# Nanobody substitutions against a pyridoxamine 5'-phosphate oxidase domain protein

The target was a pyridoxamine 5'-phosphate oxidase N-terminal domain-containing protein from Pseudomonadota.

Target sequence: MPEAHMARVRELLAGHSTITLATVHEGHSWAAAVFYASDADLNLYFVSDLKTRHGRDLHHDARVTGAVNHDVSTWGEVIGLQIEGRAVVLEGEGRLNALDTYLKKFPDVQRLFDKPKDASERVIAERLQRAPFWRLTPSWLRLIDSTKGFGWKWETPLPL

Starting nanobody, numbered sequentially along the chain: QVQLVESGGGLVQAGDSLRLSCAASGRTKFITLMAWFRQAPGKEREFVAAINWLDGGTYYADSVRGRFTISKDNAKNTVNLRMNSLKSEDTAIYYCAADLLGLVGDGFKPSDFLYWGQGTQVTVSS

Modelled complex:
Amino acid sequence: MPEAHMARVRELLAGHSTITLATVHEGHSWAAAVFYASDADLNLYFVSDLKTRHGRDLHHDARVTGAVNHDVSTWGEVIGLQIEGRAVVLEGEGRLNALDTYLKKFPDVQRLFDKPKDASERVIAERLQRAPFWRLTPSWLRLIDSTKGFGWKWETPLPL
Amino acid sequence: QVQLVESGGGLVQAGDSLRLSCAASGRTKFITLMAWFRQAPGKEREFVAAINWLDGGTYYADSVRGRFTISKDNAKNTVNLRMNSLKSEDTAIYYCAADLLGLVGDGFKPSDFLYWGQGTQVTVSS
């Protein structure tokens, strides 16, 4: 059932902390991993400075793919998600929503942001308050789950 | 808090190799980048090399590219700097630094890093 597969996708996204992004600029590809948080529509929110290579690539061409995978030692344990979409930097209410979503996923960061314990944490909180947040809006995904059988996958365009 | 401890410094001859290590402890869960900087007498602290903790991507100052190799050991929460073909110009105190949460850009300025080790001396004699 598509609802069950989507529930599995949401569970996988909630249970992982990083995504590897693949970006492209002028025919050159790049890969970079970021921490992320997701919402119910499978938007992925991440913080990254605008001057990173993946940030510069996305500024020129918002098209992006991403992968979230377990680190496994056998092929029968492979579980992962491949996502295609667009990533853009957020402003205004969109940024505030991304920050809120991000903090909810990472309670240690939420605590640091709300109640910094010392000068170092206050600087981190201030930098996070001003940091660029990005949204990856998915347009296609593929779920791979080897526990359901060798070569098992489920794919769908998004939104449903 | 993140604590960073460097080791491996020492006195070597020009042309020799040396390996530095930096062990991270404490709140290491959100480390996104580990970097090496160095400071020669009378000079400002300058960038040497960095490694992205999440994807393993590496960055080098032009003066060390091809001679130095940065690597990481996730199991030990350590970053290493293999320094080959050492020159007298490489003499400096080498410092380990860390970024959390992806807040440092590709500029690698010392002022962008909040967590630093105490440093380890590398001396290269002729």

All structures were generated by modelling, and the effects on binding were predicted from them rather than measured.

## CDR3 and CDR2 at the target surface

The first step was G105S, in the binder's CDR3, where the glycine grazed target D49 and T52. Following G105S, the binder was predicted to bind less tightly than the starting design, which remained the reference. The variant could not be placed reliably on the target. The loop may have needed glycine's small size or backbone freedom.

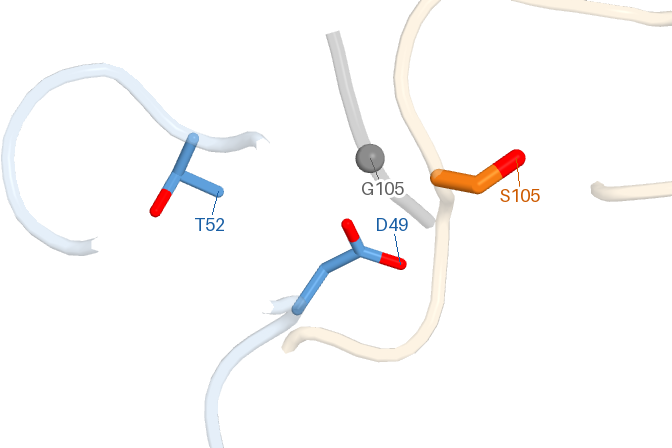
G105S near target D49 and T52, with the old residue in gray, the new one in orange and the target's residues in blue. Here and below, any dashes link polar atoms that lie close in one sampled model; the text follows the consensus of the predictions, so the two can differ.

L114V shortened a CDR3 side chain that rested against V123 and I124 on a target helix. According to the prediction, it made the binder better at holding the target, and the variant became the reference. V114 kept both contacts and added target S120, which binder Y115 now reached too. Valine may have let this stretch settle more favorably along the helix.

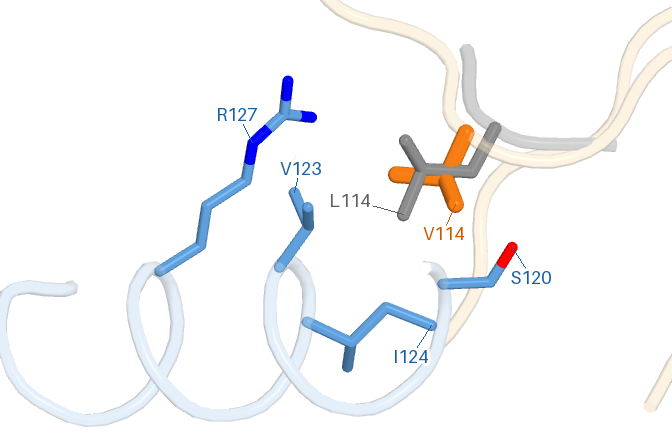
L114V with target S120, V123, I124 and R127.

L54R/V114P changed that valine along with a CDR2 leucine that lay against target strand residues T18, A33, V34 and F35. The pair made for a far worse predicted binder and was dropped. No dependable binding arrangement emerged. A charge on a largely nonpolar patch or a proline constraining the backbone could each have been costly, but this step did not separate them.

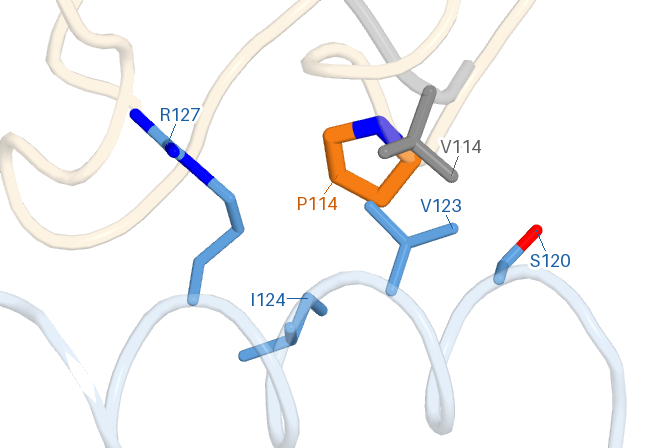
V114P, one of the two substitutions, with target S120, V123, I124 and R127.

F113Y added a hydroxyl to a CDR3 ring that only brushed target R127. All told, the variant was expected to bind much like the reference, and it was not kept. Y113 had no lasting target contact. Binder D99 gained a salt bridge to target R127, and binder L100 and L103 met target I124 and R127, respectively. Binder D106 lost its salt bridge to target R56, perhaps offsetting those gains.

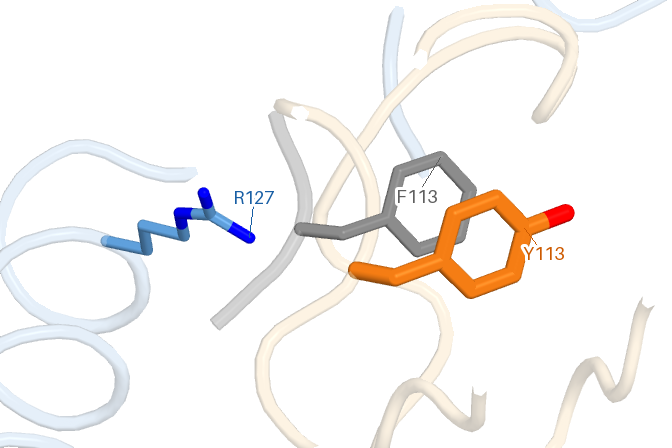
F113Y beside target R127.

D112E lengthened a CDR3 residue whose backbone hydrogen-bonded to target R127. The variant was predicted to be on par with the reference, so D112 stayed. E112 made the same bond, which, coming from the backbone, probably depended little on side-chain length.

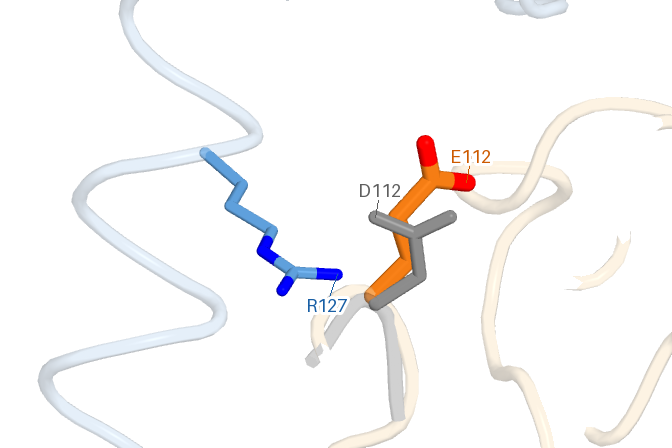
D112E beside target R127.

L54W replaced the CDR2 leucine seated on target T18, A33, V34 and F35. Following this substitution, the binder was predicted to bind far less tightly, and leucine was retained. The modelling found no reliable placement. Since tryptophan is also hydrophobic, the patch apparently selected for size and shape as well as nonpolar character.

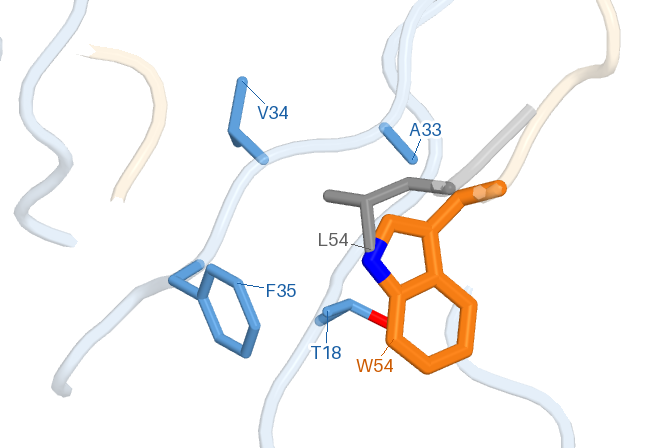
L54W with target T18, A33, V34 and F35.

## The CDR2 flank and the target's D49–R56 segment

G107D put an acidic side chain at a CDR3 position with no consistent target contact. According to the prediction, it made the binder better at holding the target, and it joined L114V in the reference. D107 lay against target K51 and formed a salt bridge with it, a plausible source of the gain. Binder G102 also gained a backbone-to-backbone hydrogen bond with target D49. Target R127 lost a hydrogen bond to the backbone of binder S111 but gained one, along with packing, from binder L103.

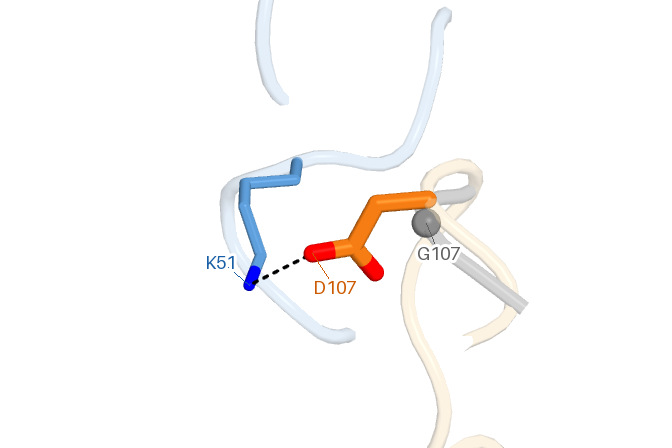
G107D beside target K51.

N52S/W53M changed two CDR2 residues, neither in steady touch with the target. The pair made for a better predicted binder, and both substitutions entered the reference. S52 and M53 formed no persistent contacts either, so contacts did not explain the gain. An effect on the loop carrying binder L54 was possible, but neither substitution could be credited alone.

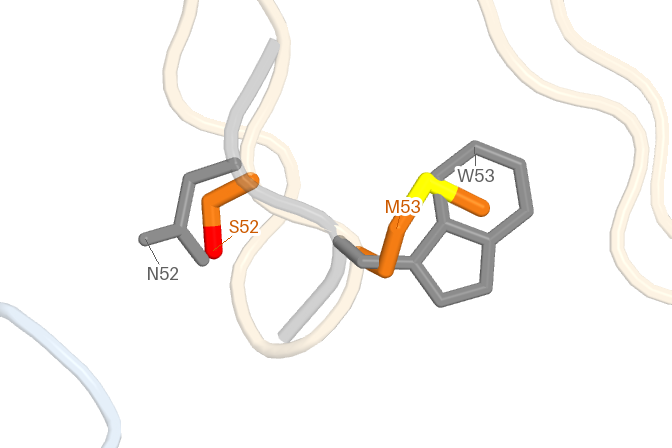
N52S/W53M in the binder, with no target residue close enough to be drawn.

L54R/L101K put positive charges in place of two binder leucines: L54 on target T18, A33, V34 and F35, and CDR3's L101 on target helix residues V109 and L128. All told, the variant was predicted to bind far more weakly and was discarded. It had no trustworthy modelled position. Burying charge against nonpolar surfaces was a likely penalty, though each substitution's share was unknown.

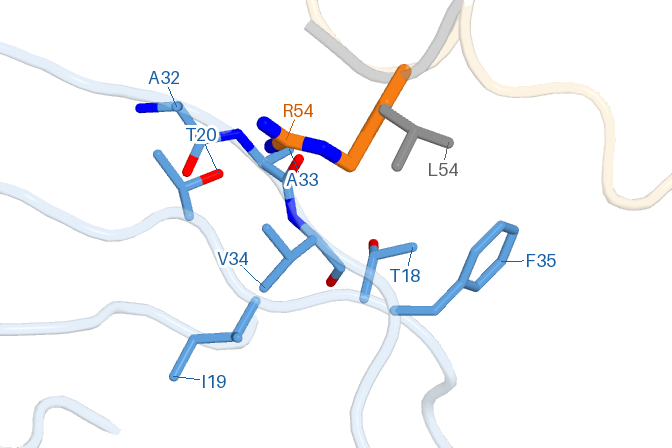
L54R, with the variant laid onto the earlier design's pose, near target T18, A33, V34 and F35.

Y59S/D106E altered a CDR2 tyrosine that skimmed target W30 and a CDR3 aspartate that touched target T52 and hydrogen-bonded to the backbone of target R53. Carrying both, the binder was expected to attach with about equal firmness, and the reference stood. S59 made no stable contact. E106 kept the aspartate's contacts and added a backbone-to-backbone bond with target K51, while binder D107 lost its packing there but kept its salt bridge. The conserved acidic chemistry and marginal tyrosine contact may explain the tolerance.

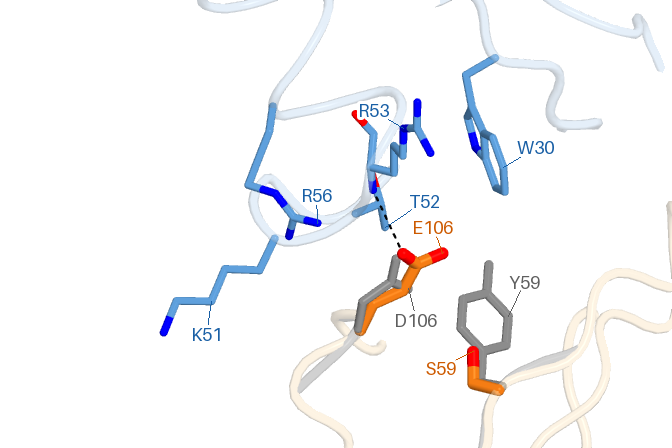
Y59S/D106E with target W30, K51, T52, R53 and R56.

G105K/D106E paired the same aspartate substitution with a lysine at the CDR3 glycine that lightly touched target D49, K51 and T52. The prediction was for a much poorer binder than the reference, and neither was kept. K105 pressed against target D49, and E106 held target T52 and R53. However, binder G102 lost its bond to target D49, and binder D107 lost both its packing and its salt bridge with target K51. Given the G105S and Y59S/D106E results, crowding by the lysine seemed the likelier cause.

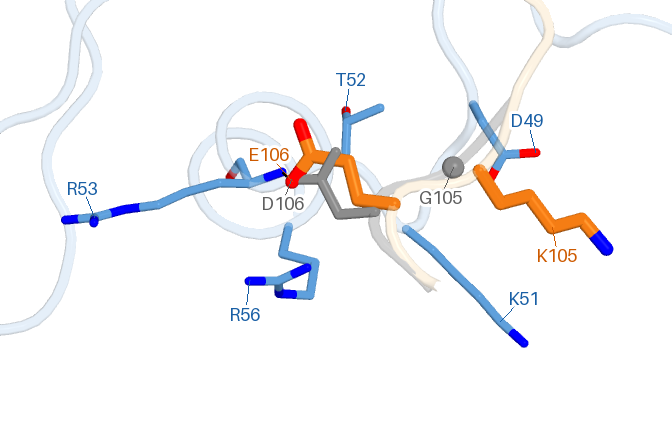
G105K/D106E with target D49, K51, T52, R53 and R56.

V104S placed a small polar residue where a CDR3 valine made glancing contact with target D49, T52 and R127. Following V104S, the binder was predicted to bind less tightly, so valine stayed. Serine grazed the same residues, and binder D99 gained a salt bridge to target R127. Binder R27 lost its salt bridge to target E121, while binder D107 and V114 lost packing with target K51 and V123, respectively. These scattered changes suggested that valine helped shape the loop.

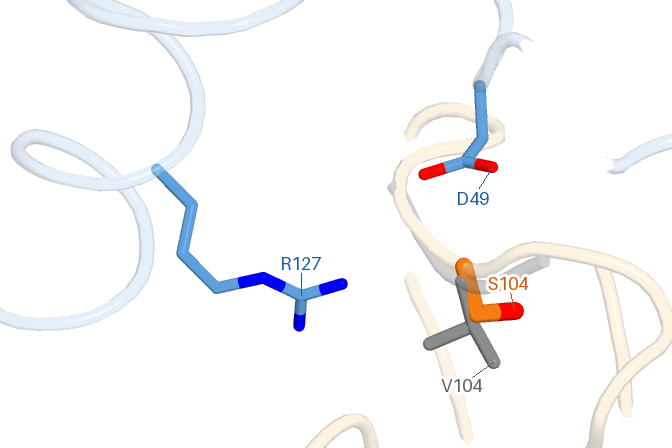
V104S with target D49 and R127.

## The A33–F35 strand and the target helices

D55F/V114A replaced a CDR2 aspartate that touched target A33 and hydrogen-bonded to its backbone, plus the CDR3 valine on target S120, V123 and I124. According to the prediction, the pair made the binder worse at holding the target, and it was set aside. F55 lay on target T20 and A31 without the A33 bond, and binder L54 lost target V34. A114 kept valine's partners and added a backbone hydrogen bond to target S120. Binder D106 gained packing with target K51 and a salt bridge to R56, while binder D112 traded its hydrogen bond to target R127 for packing. Disruption along the strand may have outweighed the gains, but neither substitution was tested alone.

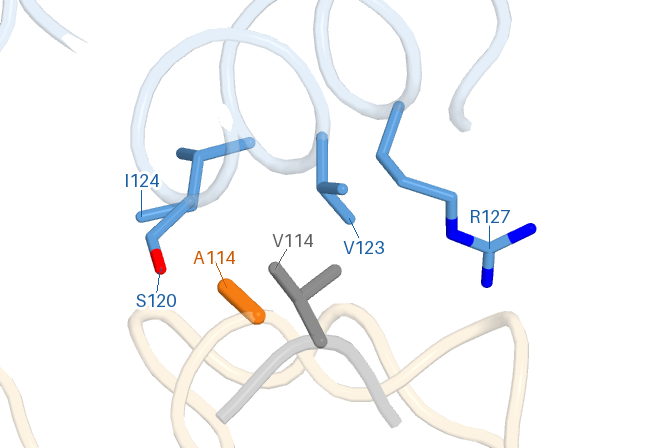
V114A, one of the two substitutions, with target S120, V123, I124 and R127.

G102E added a charged side chain to the CDR3 glycine bonded backbone to backbone with target D49. It made for a worse predicted binder and was not adopted. E102 touched target V34 and hydrogen-bonded to the backbone of target F35, and binder K29 gained a salt bridge to target D108. The D49 bond was gone, however, and the new contacts may not have repaid that loss or the cost of stripping water from glutamate.

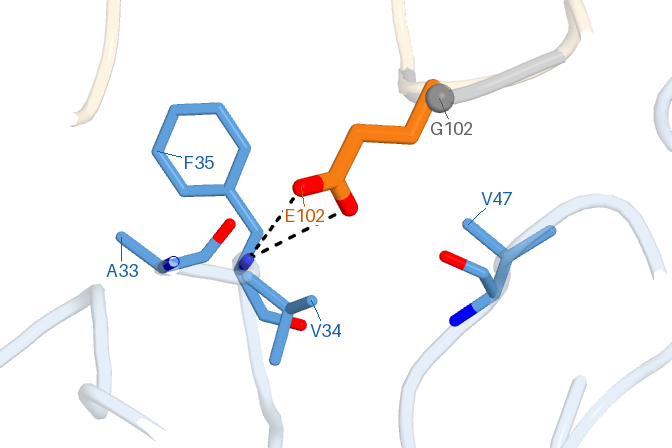
G102E with target A33, V34, F35 and V47.

V114F enlarged the CDR3 side chain resting on target S120, V123 and I124. All told, predicted binding was about the same, and V114 remained. F114 kept target V123 and I124 and exchanged S120 for R127, which lost its packing with binder L103. The site apparently had room for a ring, so neither small size nor direct S120 contact seemed essential.

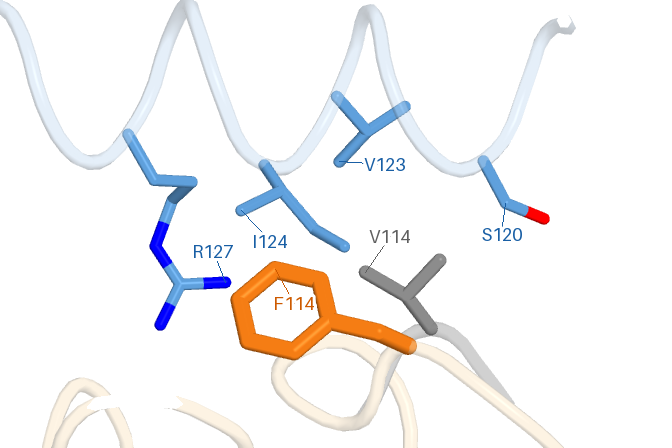
V114F with target S120, V123, I124 and R127.

F113I removed the CDR3 ring that lay just within reach of target R127. Carrying it, the binder was expected to attach about as firmly as before, and the reference was unchanged. I113 made no sustained target contact. Together with F113Y, this suggested that the side chain contributed little to the interface.

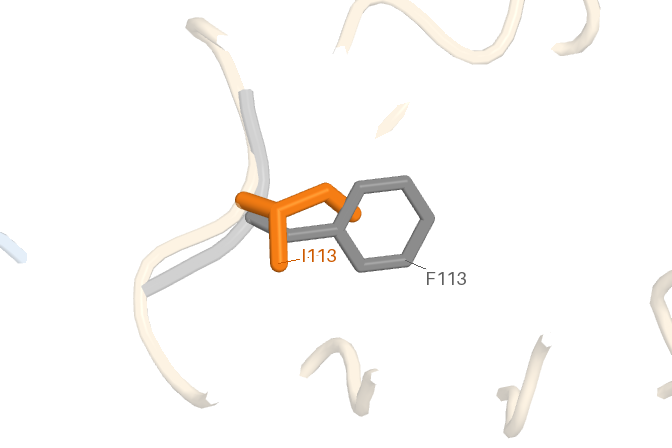
F113I in the binder, with no target residue close enough to be drawn.

L101Q put an amide in place of the CDR3 leucine nestled against target V109 and L128. The prediction was for a poorer binder than the reference, so leucine stayed. Q101 kept target V109 and hydrogen-bonded to target Y102, but lost L128. Binder K29 gained a salt bridge to target D108, and binder D106 a backbone-to-backbone bond with target K51. The added polar contacts apparently could not replace leucine's hydrophobic fit.

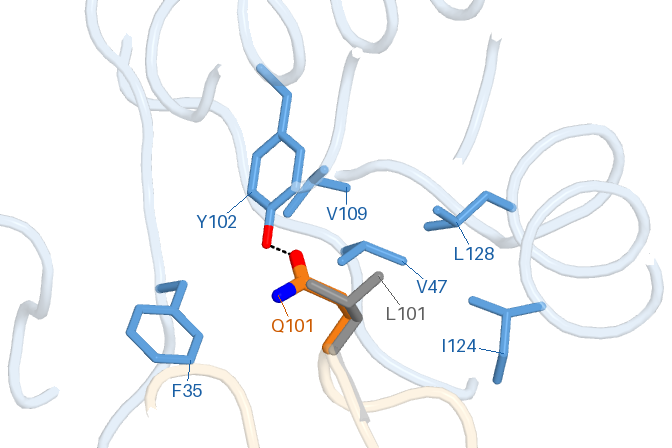
L101Q with target F35, V47, Y102, V109, I124 and L128.

## The whole interface

The best design carried N52S/W53M/G107D/L114V. It was predicted to bind far better than the starting nanobody, and its interface was modelled with confidence.

Final sequence: QVQLVESGGGLVQAGDSLRLSCAASGRTKFITLMAWFRQAPGKEREFVAAISMLDGGTYYADSVRGRFTISKDNAKNTVNLRMNSLKSEDTAIYYCAADLLGLVGDDFKPSDFVYWGQGTQVTVSS

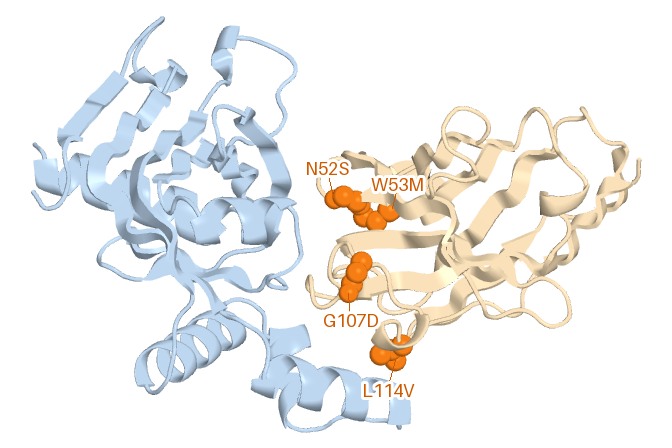
The final complex, with the target in pale blue, the binder in pale orange and the side chains that differ from the start as orange spheres.

The predictions favored hydrophobic binder side chains at three sites: L54 on target T18 and A33–F35, L101 against target V109 and L128, and valine or phenylalanine at 114 on target V123 and I124. Binder F30, T32, L103 and Y115 added packing but were never varied.

Around these, the favored design had acidic binder residues: D107 paired with target K51, D106 by target T52 and R53, and D55 at the backbone of target A33. The predictions also favored binder G102, V104 and G105, probably for loop shape, and the S52/M53 pair, while positions 112 and 113 tolerated the substitutions tried. They argued against tryptophan at binder position 54, glutamine at 101, positive charges at both together, and added side chains at 102 or 105.